The target was a bacterial RNA polymerase-binding regulatory protein of the Spx/MgsR family: MAIKIYQYSKCDTCRKAIKFLDSQGIDYEQIPIVESPPSQAELKQMLGYIKGQGGSLKNLFNTSGVQYREMGIASLLKEGLDEDEAIKLLSKSGKLIKRPFLLAQKDGRVGFNASDWTELLVE

The starting design was a minibinder of 94 residues: SSERIEELMERKRAEKKAMFAALRKIDYGVSDILDDIREEIYARLGDSGKGKELVAEVEALMKQHKAIMNAAYAAARAPFRATMRILRYLKANS

Predicted starting complex, target first:
């Protein structure tokens, strides 16, 4: 029943998400996303959740990040970047991954919204 | 009856779930459009002074969109909470 949040300490949105979890009395494991990025299995799981929410592979990426631009990820996605290759890239560089990255028992979220997270975690 | 109140509660939960799903889809869609505009700026203008200026404007619009979506989610949740409070009262007093 553990909730896991992969986060980056210098990210204001991540700080707000942690404050929200604490304010709701939710038990969670906090993991530094750069040093310990989500596994390929966890990334595949999140991709499934994102697709069920109307998103796509692109939404796993930190599209505002320097590495996203420098590695030309937008062009790779436009050319049809293979999902397994994208998962490998993301698992090797936590700076590429959209954060906060929250895994709950049967669903997950990338990015933070208090009302949406309330709906997911509080009912 | 208590059975009727439970039915209304289930219907309201389903309605809220559908509304939040629609909001998530809009959120992804607008974020996707803004990302594409930023990539077009990079493709046409690179790291030029004008390119950097326009990217900063798009990123300000991304922050504005996030604020709009936060408000929209909150606005969807408040009526649901009020409705469920009424139904719980009716159930307890049936």
């Amino acid at each position: 029943m553990a909730i896991k949040i992969y986060q980056y300490s210098k990210c204001d949105t991540c700080r707000k998400a942690i404050k929200f979890l604490d304010s709701q009395g939710i038990d969670y494991e906090q993991i530094p996303i750069v040093e310990s990025p989500p596994s390929q299995a966890e990334l595949k799981q999140m991709l499934g959740y994102i697709k069920g929410q109307g998103g796509s592979l692109k939404n796993l990426f930190n599209t505002s990040g320097v590495q996203y631009r420098e590695m030309g990820i937008a062009s790779l996605l436009k050319e049809g970047l293979d999902e397994d290759e994208a998962i490998k890239l993301l698992s090797k560089s936590g700076k590429l991954i959209k954060r906060p990255f929250l895994l709950a028992q049967k669903d997950g979220r990338v990015g933070f919204n208090a009302s949406d997270w309330t709906e997911l975690l509080v009912e | 009856s208590s059975e009727r109140i439970e039915e209304l509660m289930e219907r309201k939960r389903a309605e809220k779930k559908a509304m939040f799903a629609a909001l998530r889809k809009i959120d992804y869609g607008v974020s996707d459009i803004l990302d594409d505009i930023r990539e077009e700026i990079y493709a046409r203008l690179g790291d030029s002074g004008k390119g950097k200026e326009l990217v900063a404007e798009v990123e300000a619009l991304m922050k504005q969109h996030k604020a709009i979506m936060n408000a929209a989610y909150a606005a969807a949740r408040a009526p649901f909470r009020a409705t469920m409070r009424i139904l719980r009262y009716l159930k307890a007093n049936s």

The binder's first helix lay across a target surface that included Q53, the loop glycines G54 and G55, K58, N59, T63, S64 and R69. Its second helix met target N113, D116 and T118. The site was mixed in charge, with basic K58 and R69 in one region and acidic D116 and E119 in another. All structures and binding effects described here came from computation rather than measurement.

## Candidate 1: D35P

The predicted grip of the D35P variant neither tightened nor loosened. In the first helix, binder D35 had formed a salt bridge with target K58 and a hydrogen bond to target T63. Proline only rested against T63, and binder R38 lost touch with target S64. The contacts did not explain why these losses, and a residue that often disrupts helices, were tolerated. The starting sequence remained the working design.

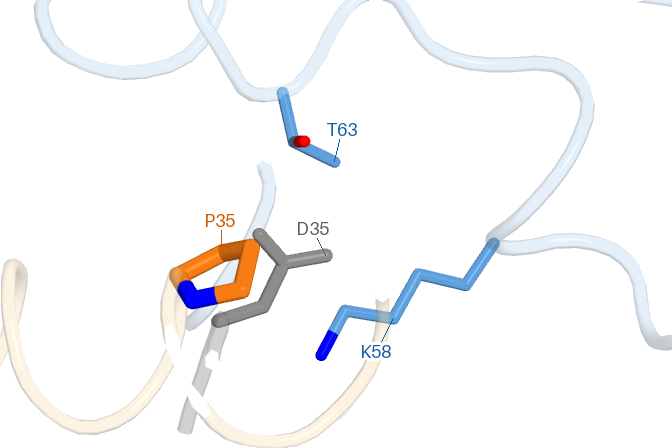
D35P beside target K58 and T63, with the old side chain gray, the new one orange and target residues blue. Each close-up shows one of several predicted models, with close polar atoms joined by dashes; the description keeps to bonds found in a majority of the models.

## Candidate 2: D36L and R38G

Introducing D36L and R38G gave looser predicted binding. Leucine gave up the salt bridge from binder D36 to target K58, while glycine removed the hydrogen bonds from binder R38 to target S64 and the T63 backbone. Binder E39 picked up target K58 and Y68, apparently without making up the difference. Either change could have been responsible.

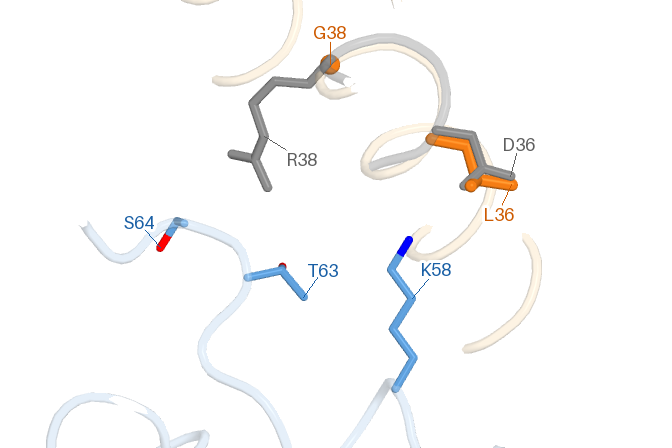
R38G and D36L with target K58, T63 and S64.

## Candidate 3: R38Y and G46E

R38Y and G46E were evaluated together, and the resulting binder was predicted to hold less tightly than the working design. Tyrosine merely brushed target T63 and S64, where arginine had made hydrogen bonds. In the binder's loop, G46 had grazed target R69, and glutamate found no lasting partner. The lost hydrogen bonds were a plausible cause, though replacing a flexible loop glycine might also have mattered.

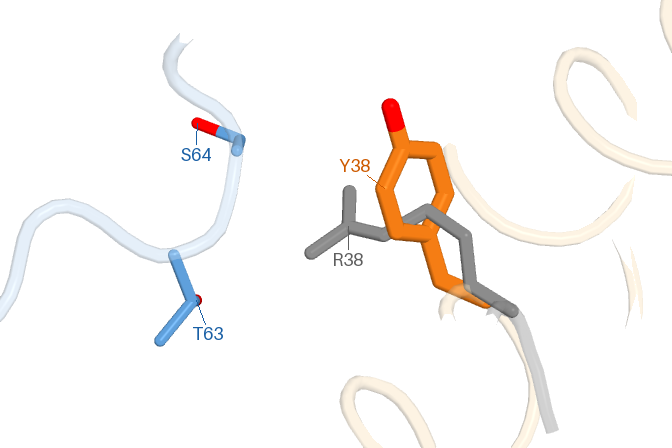
R38Y with target T63 and S64.

## Candidate 4: Y28R and D35A

The mutant carrying Y28R and D35A looked like a large step backward in predicted affinity. The ring of binder Y28 had lain across target Q53, G54, G55 and N59, whereas arginine held only Q53. Alanine at 35 scarcely reached target K58 and T63. Since position 35 had tolerated proline, suspicion fell mainly on the missing ring.

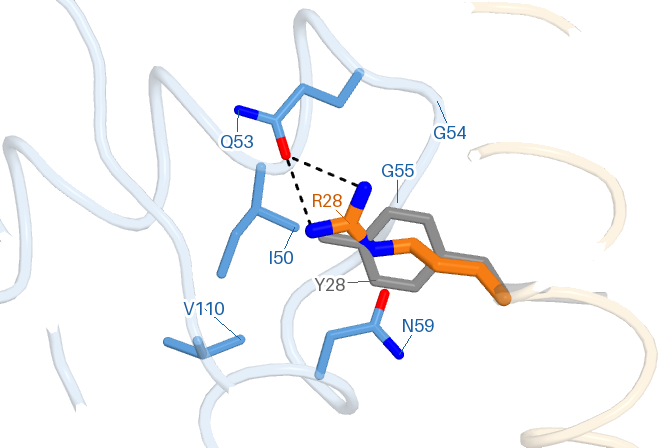
Y28R with target I50, Q53, G54, G55 and N59.

## Candidate 5: Y28E and Y73Q

With Y28E and Y73Q, the modelled grip loosened greatly. Each helix lost an aromatic side chain: Y28 had covered the target's glycine loop, and Y73 had leaned on target N113 and D116. The variant could not be placed reliably on the target, so there were no new contacts to interpret.

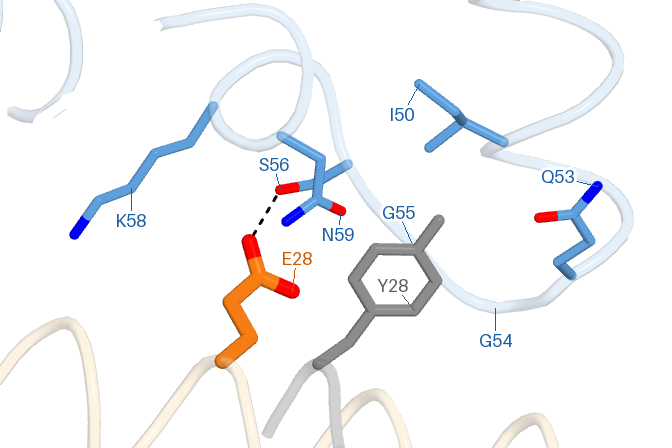
Y28E with target Q53, G54, G55 and N59.

## Candidate 6: F20H and R38H

When F20H and R38H were introduced, computed binding weakened. Binder F20, in the first helix, had rested against target D116 and E119, and the smaller, more polar histidine kept only E119. Histidine at 38 made no lasting contact in place of arginine's bonds to target T63 and S64. The two effects could not be separated.

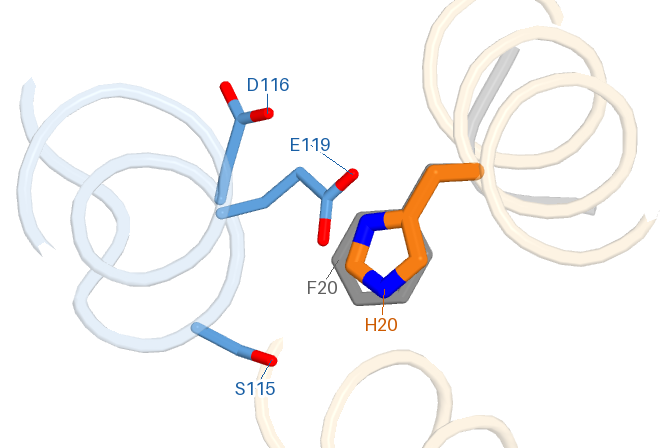
F20H with target S115, D116 and E119.

## Candidate 7: R38L and E39Y

The pair under evaluation was R38L and E39Y, and it yielded a looser predicted binder than the working design. Tyrosine kept glutamate's contact with target A74, reached target K78 and hydrogen-bonded to target S75. Leucine, whose side chain cannot form hydrogen bonds, let go of target T63 and S64. Extra contacts at one position thus did not ensure a better design.

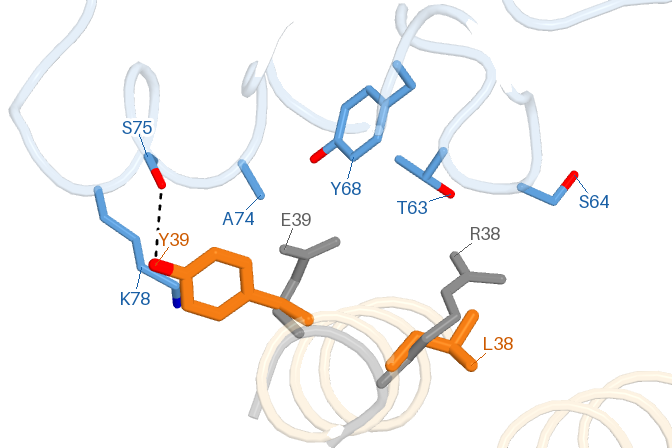
E39Y and R38L with target T63, S64, A74, S75 and K78.

## Candidate 8: R38A and Y73L

The R38A and Y73L mutant looked like a wash in the predictions. Alanine lost the bonds to target T63 and S64, and leucine only skimmed target N113, S115 and D116. Binder D32 gained target N59, and binder E39 gained target K58 and Y68. Those same gains had appeared in poorer candidates, however, so the contacts left this tolerance unexplained.

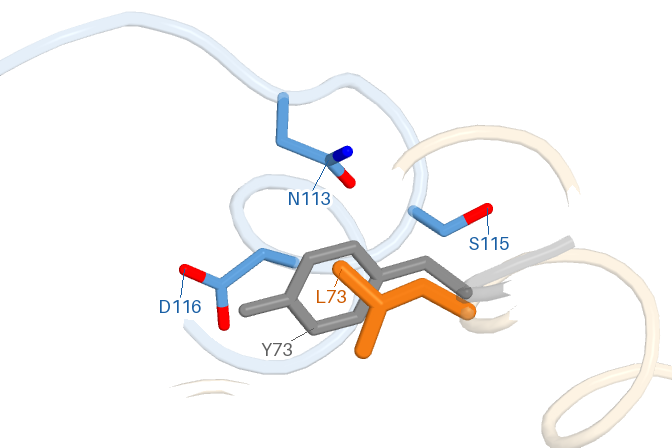
Y73L with target N113, S115 and D116.

## Candidate 9: R38L and K66N

The computed grip of the R38L and K66N variant loosened. Binder K66, in the second helix, had only grazed target T13 and F112, and asparagine made no stable contact. Leucine again gave up target T63 and S64, which seemed the more substantial loss.

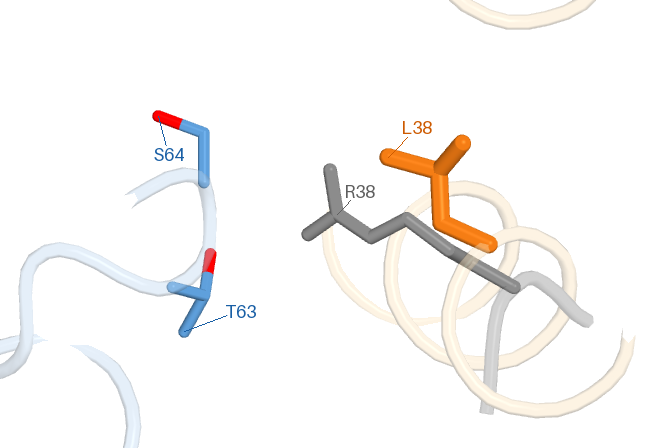
R38L with target T63 and S64.

## Candidate 10: Y28T

Introducing Y28T alone gave far looser predicted binding. The short threonine lost the hydrogen bond to target Q53 and hardly reached target G55 and N59, while binder Y73 slipped off target D116. Glycines leave the backbone exposed, and a broad, flat ring probably covered that surface in a way threonine could not.

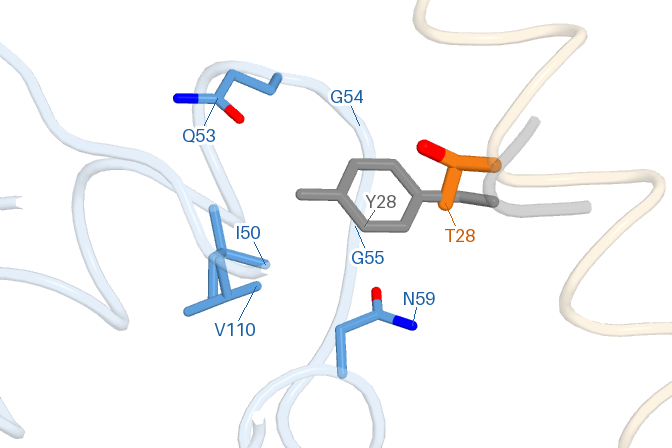
Y28T with target I50, Q53, G54, G55 and N59.

## Candidate 11: R38L

R38L was evaluated by itself, and the result was a weaker predicted binder than the working design. The contacts with target T63 and S64 vanished, with nothing gained elsewhere. This change could therefore have accounted for candidates 7 and 9. Arginine appeared useful here, although candidate 8 showed that it was not always required.

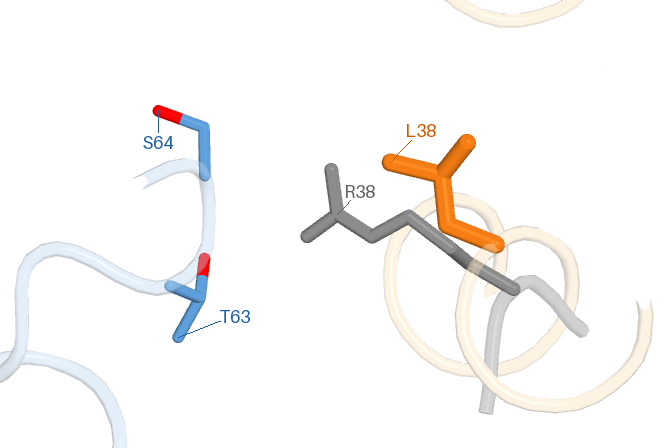
R38L beside target T63 and S64.

## Candidate 12: Y28F and N70D

The Y28F and N70D mutant looked like an improvement in predicted binding. Phenylalanine gave up the hydrogen bond to target Q53 but still lay against Q53, G55 and N59, suggesting that the ring mattered more than the hydroxyl. In the second helix, aspartate kept asparagine's hydrogen bond to target N113. These contacts did not reveal which change helped. Both entered the working design.

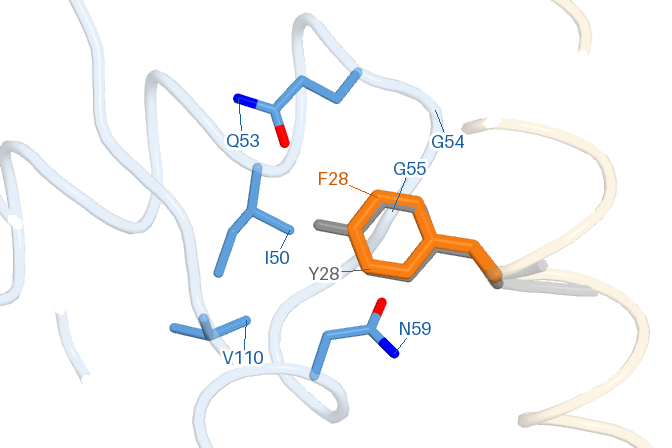
Y28F with target I50, Q53, G54, G55 and N59.

## Candidate 13: F28N and D32N

With F28N and D32N, the predicted grip slackened sharply. Asparagine at 28 bonded to the backbone of target Q53 and touched G55, but lost the ring's broader packing. At binder position 32, a salt bridge and backbone hydrogen bond to target K58 gave way to a hydrogen bond to target N59. The result matched earlier removals of the ring, though this pair did not isolate that cause.

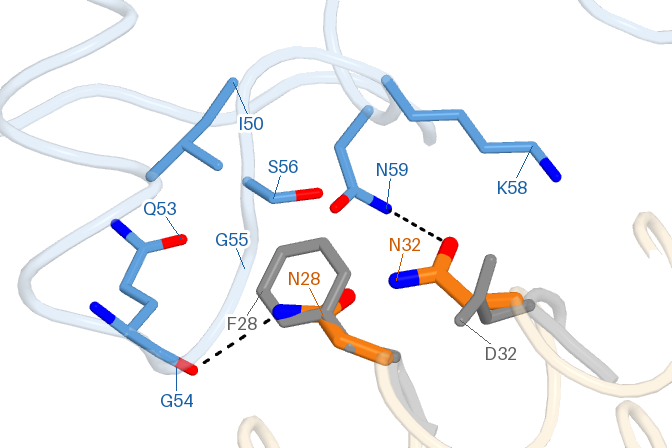
F28N and D32N with target Q53, G55, K58 and N59.

## Candidate 14: D32N and E39D

When D32N and E39D were introduced, modelled binding tightened. Binder N32 again traded target K58 for N59. Binder D39 kept glutamate's contact with target A74 and added a salt bridge to target K58 and a hydrogen bond to target Y68. Elsewhere, binder F28 reached target I50 and binder F80 met target E123, while binder R38 lost its bond to the target T63 backbone.

The changes may have been complementary, with one engaging the lysine that the other released. Both were carried forward. The result also pointed to F28N as the main liability in candidate 13.

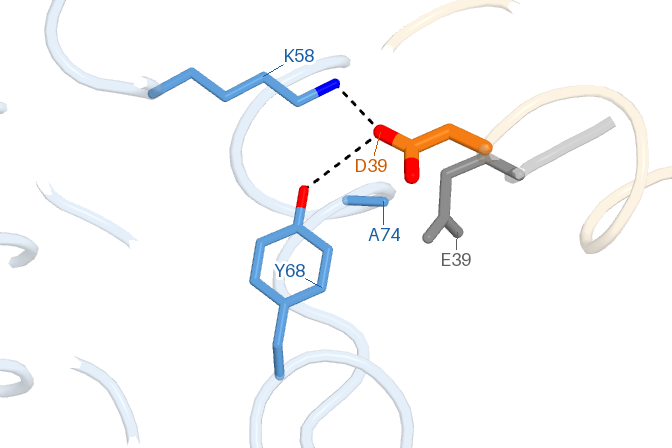
E39D with target K58, Y68 and A74.

## Candidate 15: K17I and R24P

K17I and R24P, both in the first helix, were evaluated next, and the binder was predicted to hold about as tightly as the working design. Isoleucine lost only a glancing contact with target E119. Proline still touched target Q53 but gave up arginine's salt bridges to target D116 and E119. Relief of repulsion from target R109 may have offset this, as may new bonds from binder K25 to the target Q53 backbone and from binder R77 to target E119. Neither change was kept.

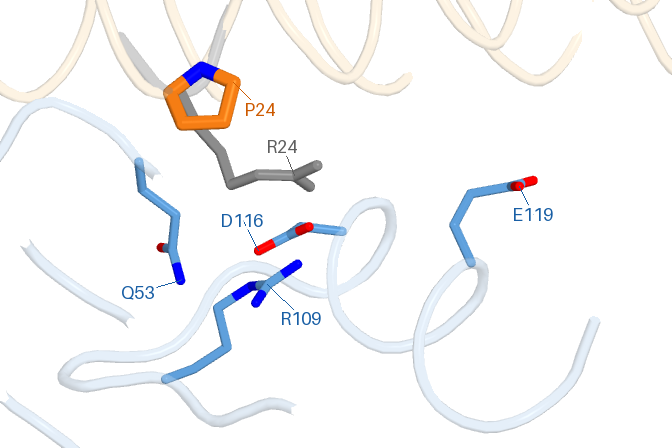
R24P with target Q53, R109, D116 and E119.

## Candidate 16: R77L

The R77L mutant looked like a step forward in computed affinity. In the second helix, arginine had lain against target S115, T118 and E123, forming a salt bridge with the last. Leucine kept S115 and T118, and binder R81 settled against E123, although binder K16 lost its salt bridge to that residue. Exposed salt bridges often contribute little, and leucine may have supplied similar packing with less flexibility to lose. R77L joined the working design.

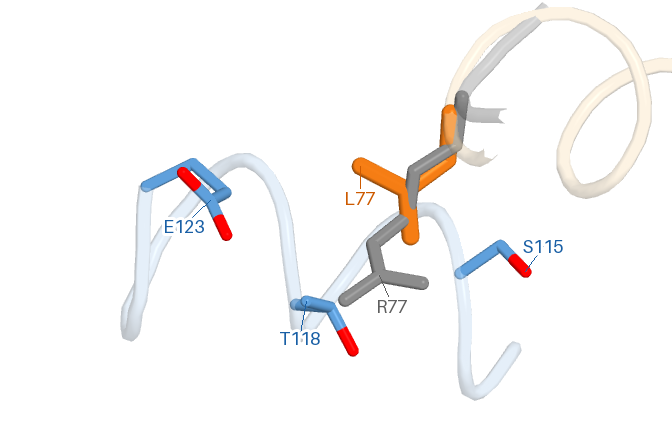
R77L with target S115, T118 and E123.

## Candidate 17: D70A

The expected grip of the D70A variant stayed about the same. Alanine lost the hydrogen bond to target N113, and binder K66 lost its bond to the backbone of target F112. Neither bond seemed essential, which hinted that Y28F had driven the gain in candidate 12. The working design retained D70.

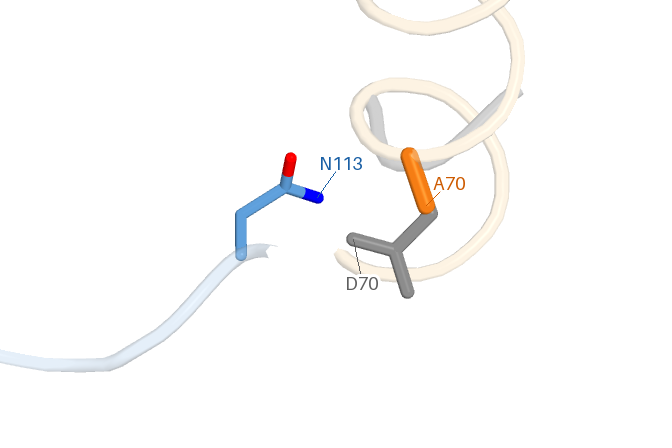
D70A with target N113.

## Candidate 18: D36Y

Introducing D36Y left predicted binding steady. Tyrosine only brushed target K58, with which aspartate had formed a salt bridge. Binder D39 also paired with that lysine, perhaps making the charge at 36 redundant. The change was not adopted.

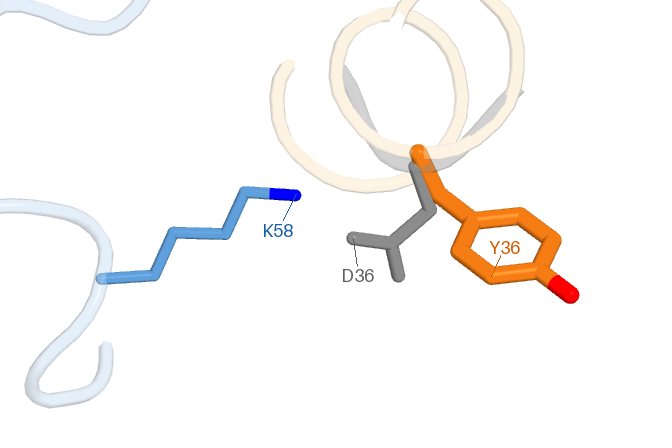
D36Y with target K58.

## The resulting design

The best design was candidate 16, which carried Y28F, D32N, E39D, N70D and R77L and was predicted to bind far better than the start: SSERIEELMERKRAEKKAMFAALRKIDFGVSNILDDIRDEIYARLGDSGKGKELVAEVEALMKQHKAIMDAAYAAALAPFRATMRILRYLKANS

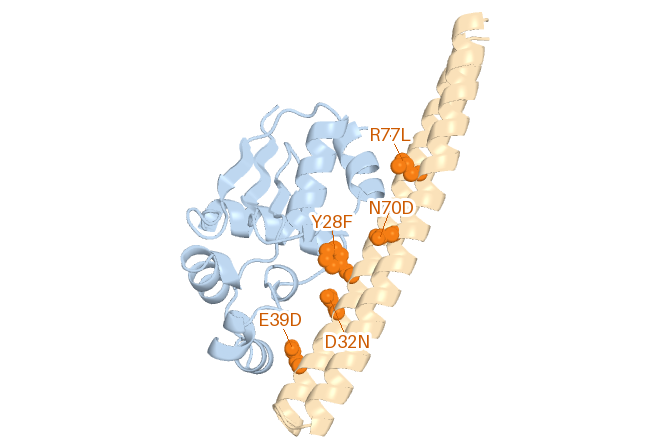
The final complex, with the target pale blue, the binder pale orange and side chains that differ from the start as orange spheres.

Above all, the predictions favored an aromatic ring at binder position 28, spread over target I50, Q53, G54, G55 and N59. Phenylalanine sufficed, and every candidate with a small polar or charged residue there fared far worse. They also favored arginine at 38, donating hydrogen bonds to target T63 and S64, and the combination of neutral asparagine at 32, facing target N59, with aspartate at 39, facing target K58 and Y68. On the second helix, leucine suited position 77 against target S115 and T118.

Binder positions 17, 24, 35, 36 and 70 each tolerated a substitution, while the aromatic residues at 20 and 73 were never tested alone. The changes to avoid, according to the predictions, were removing the ring at 28 and, less severely, replacing the arginine at 38 with a side chain that no longer bonded to the target loop.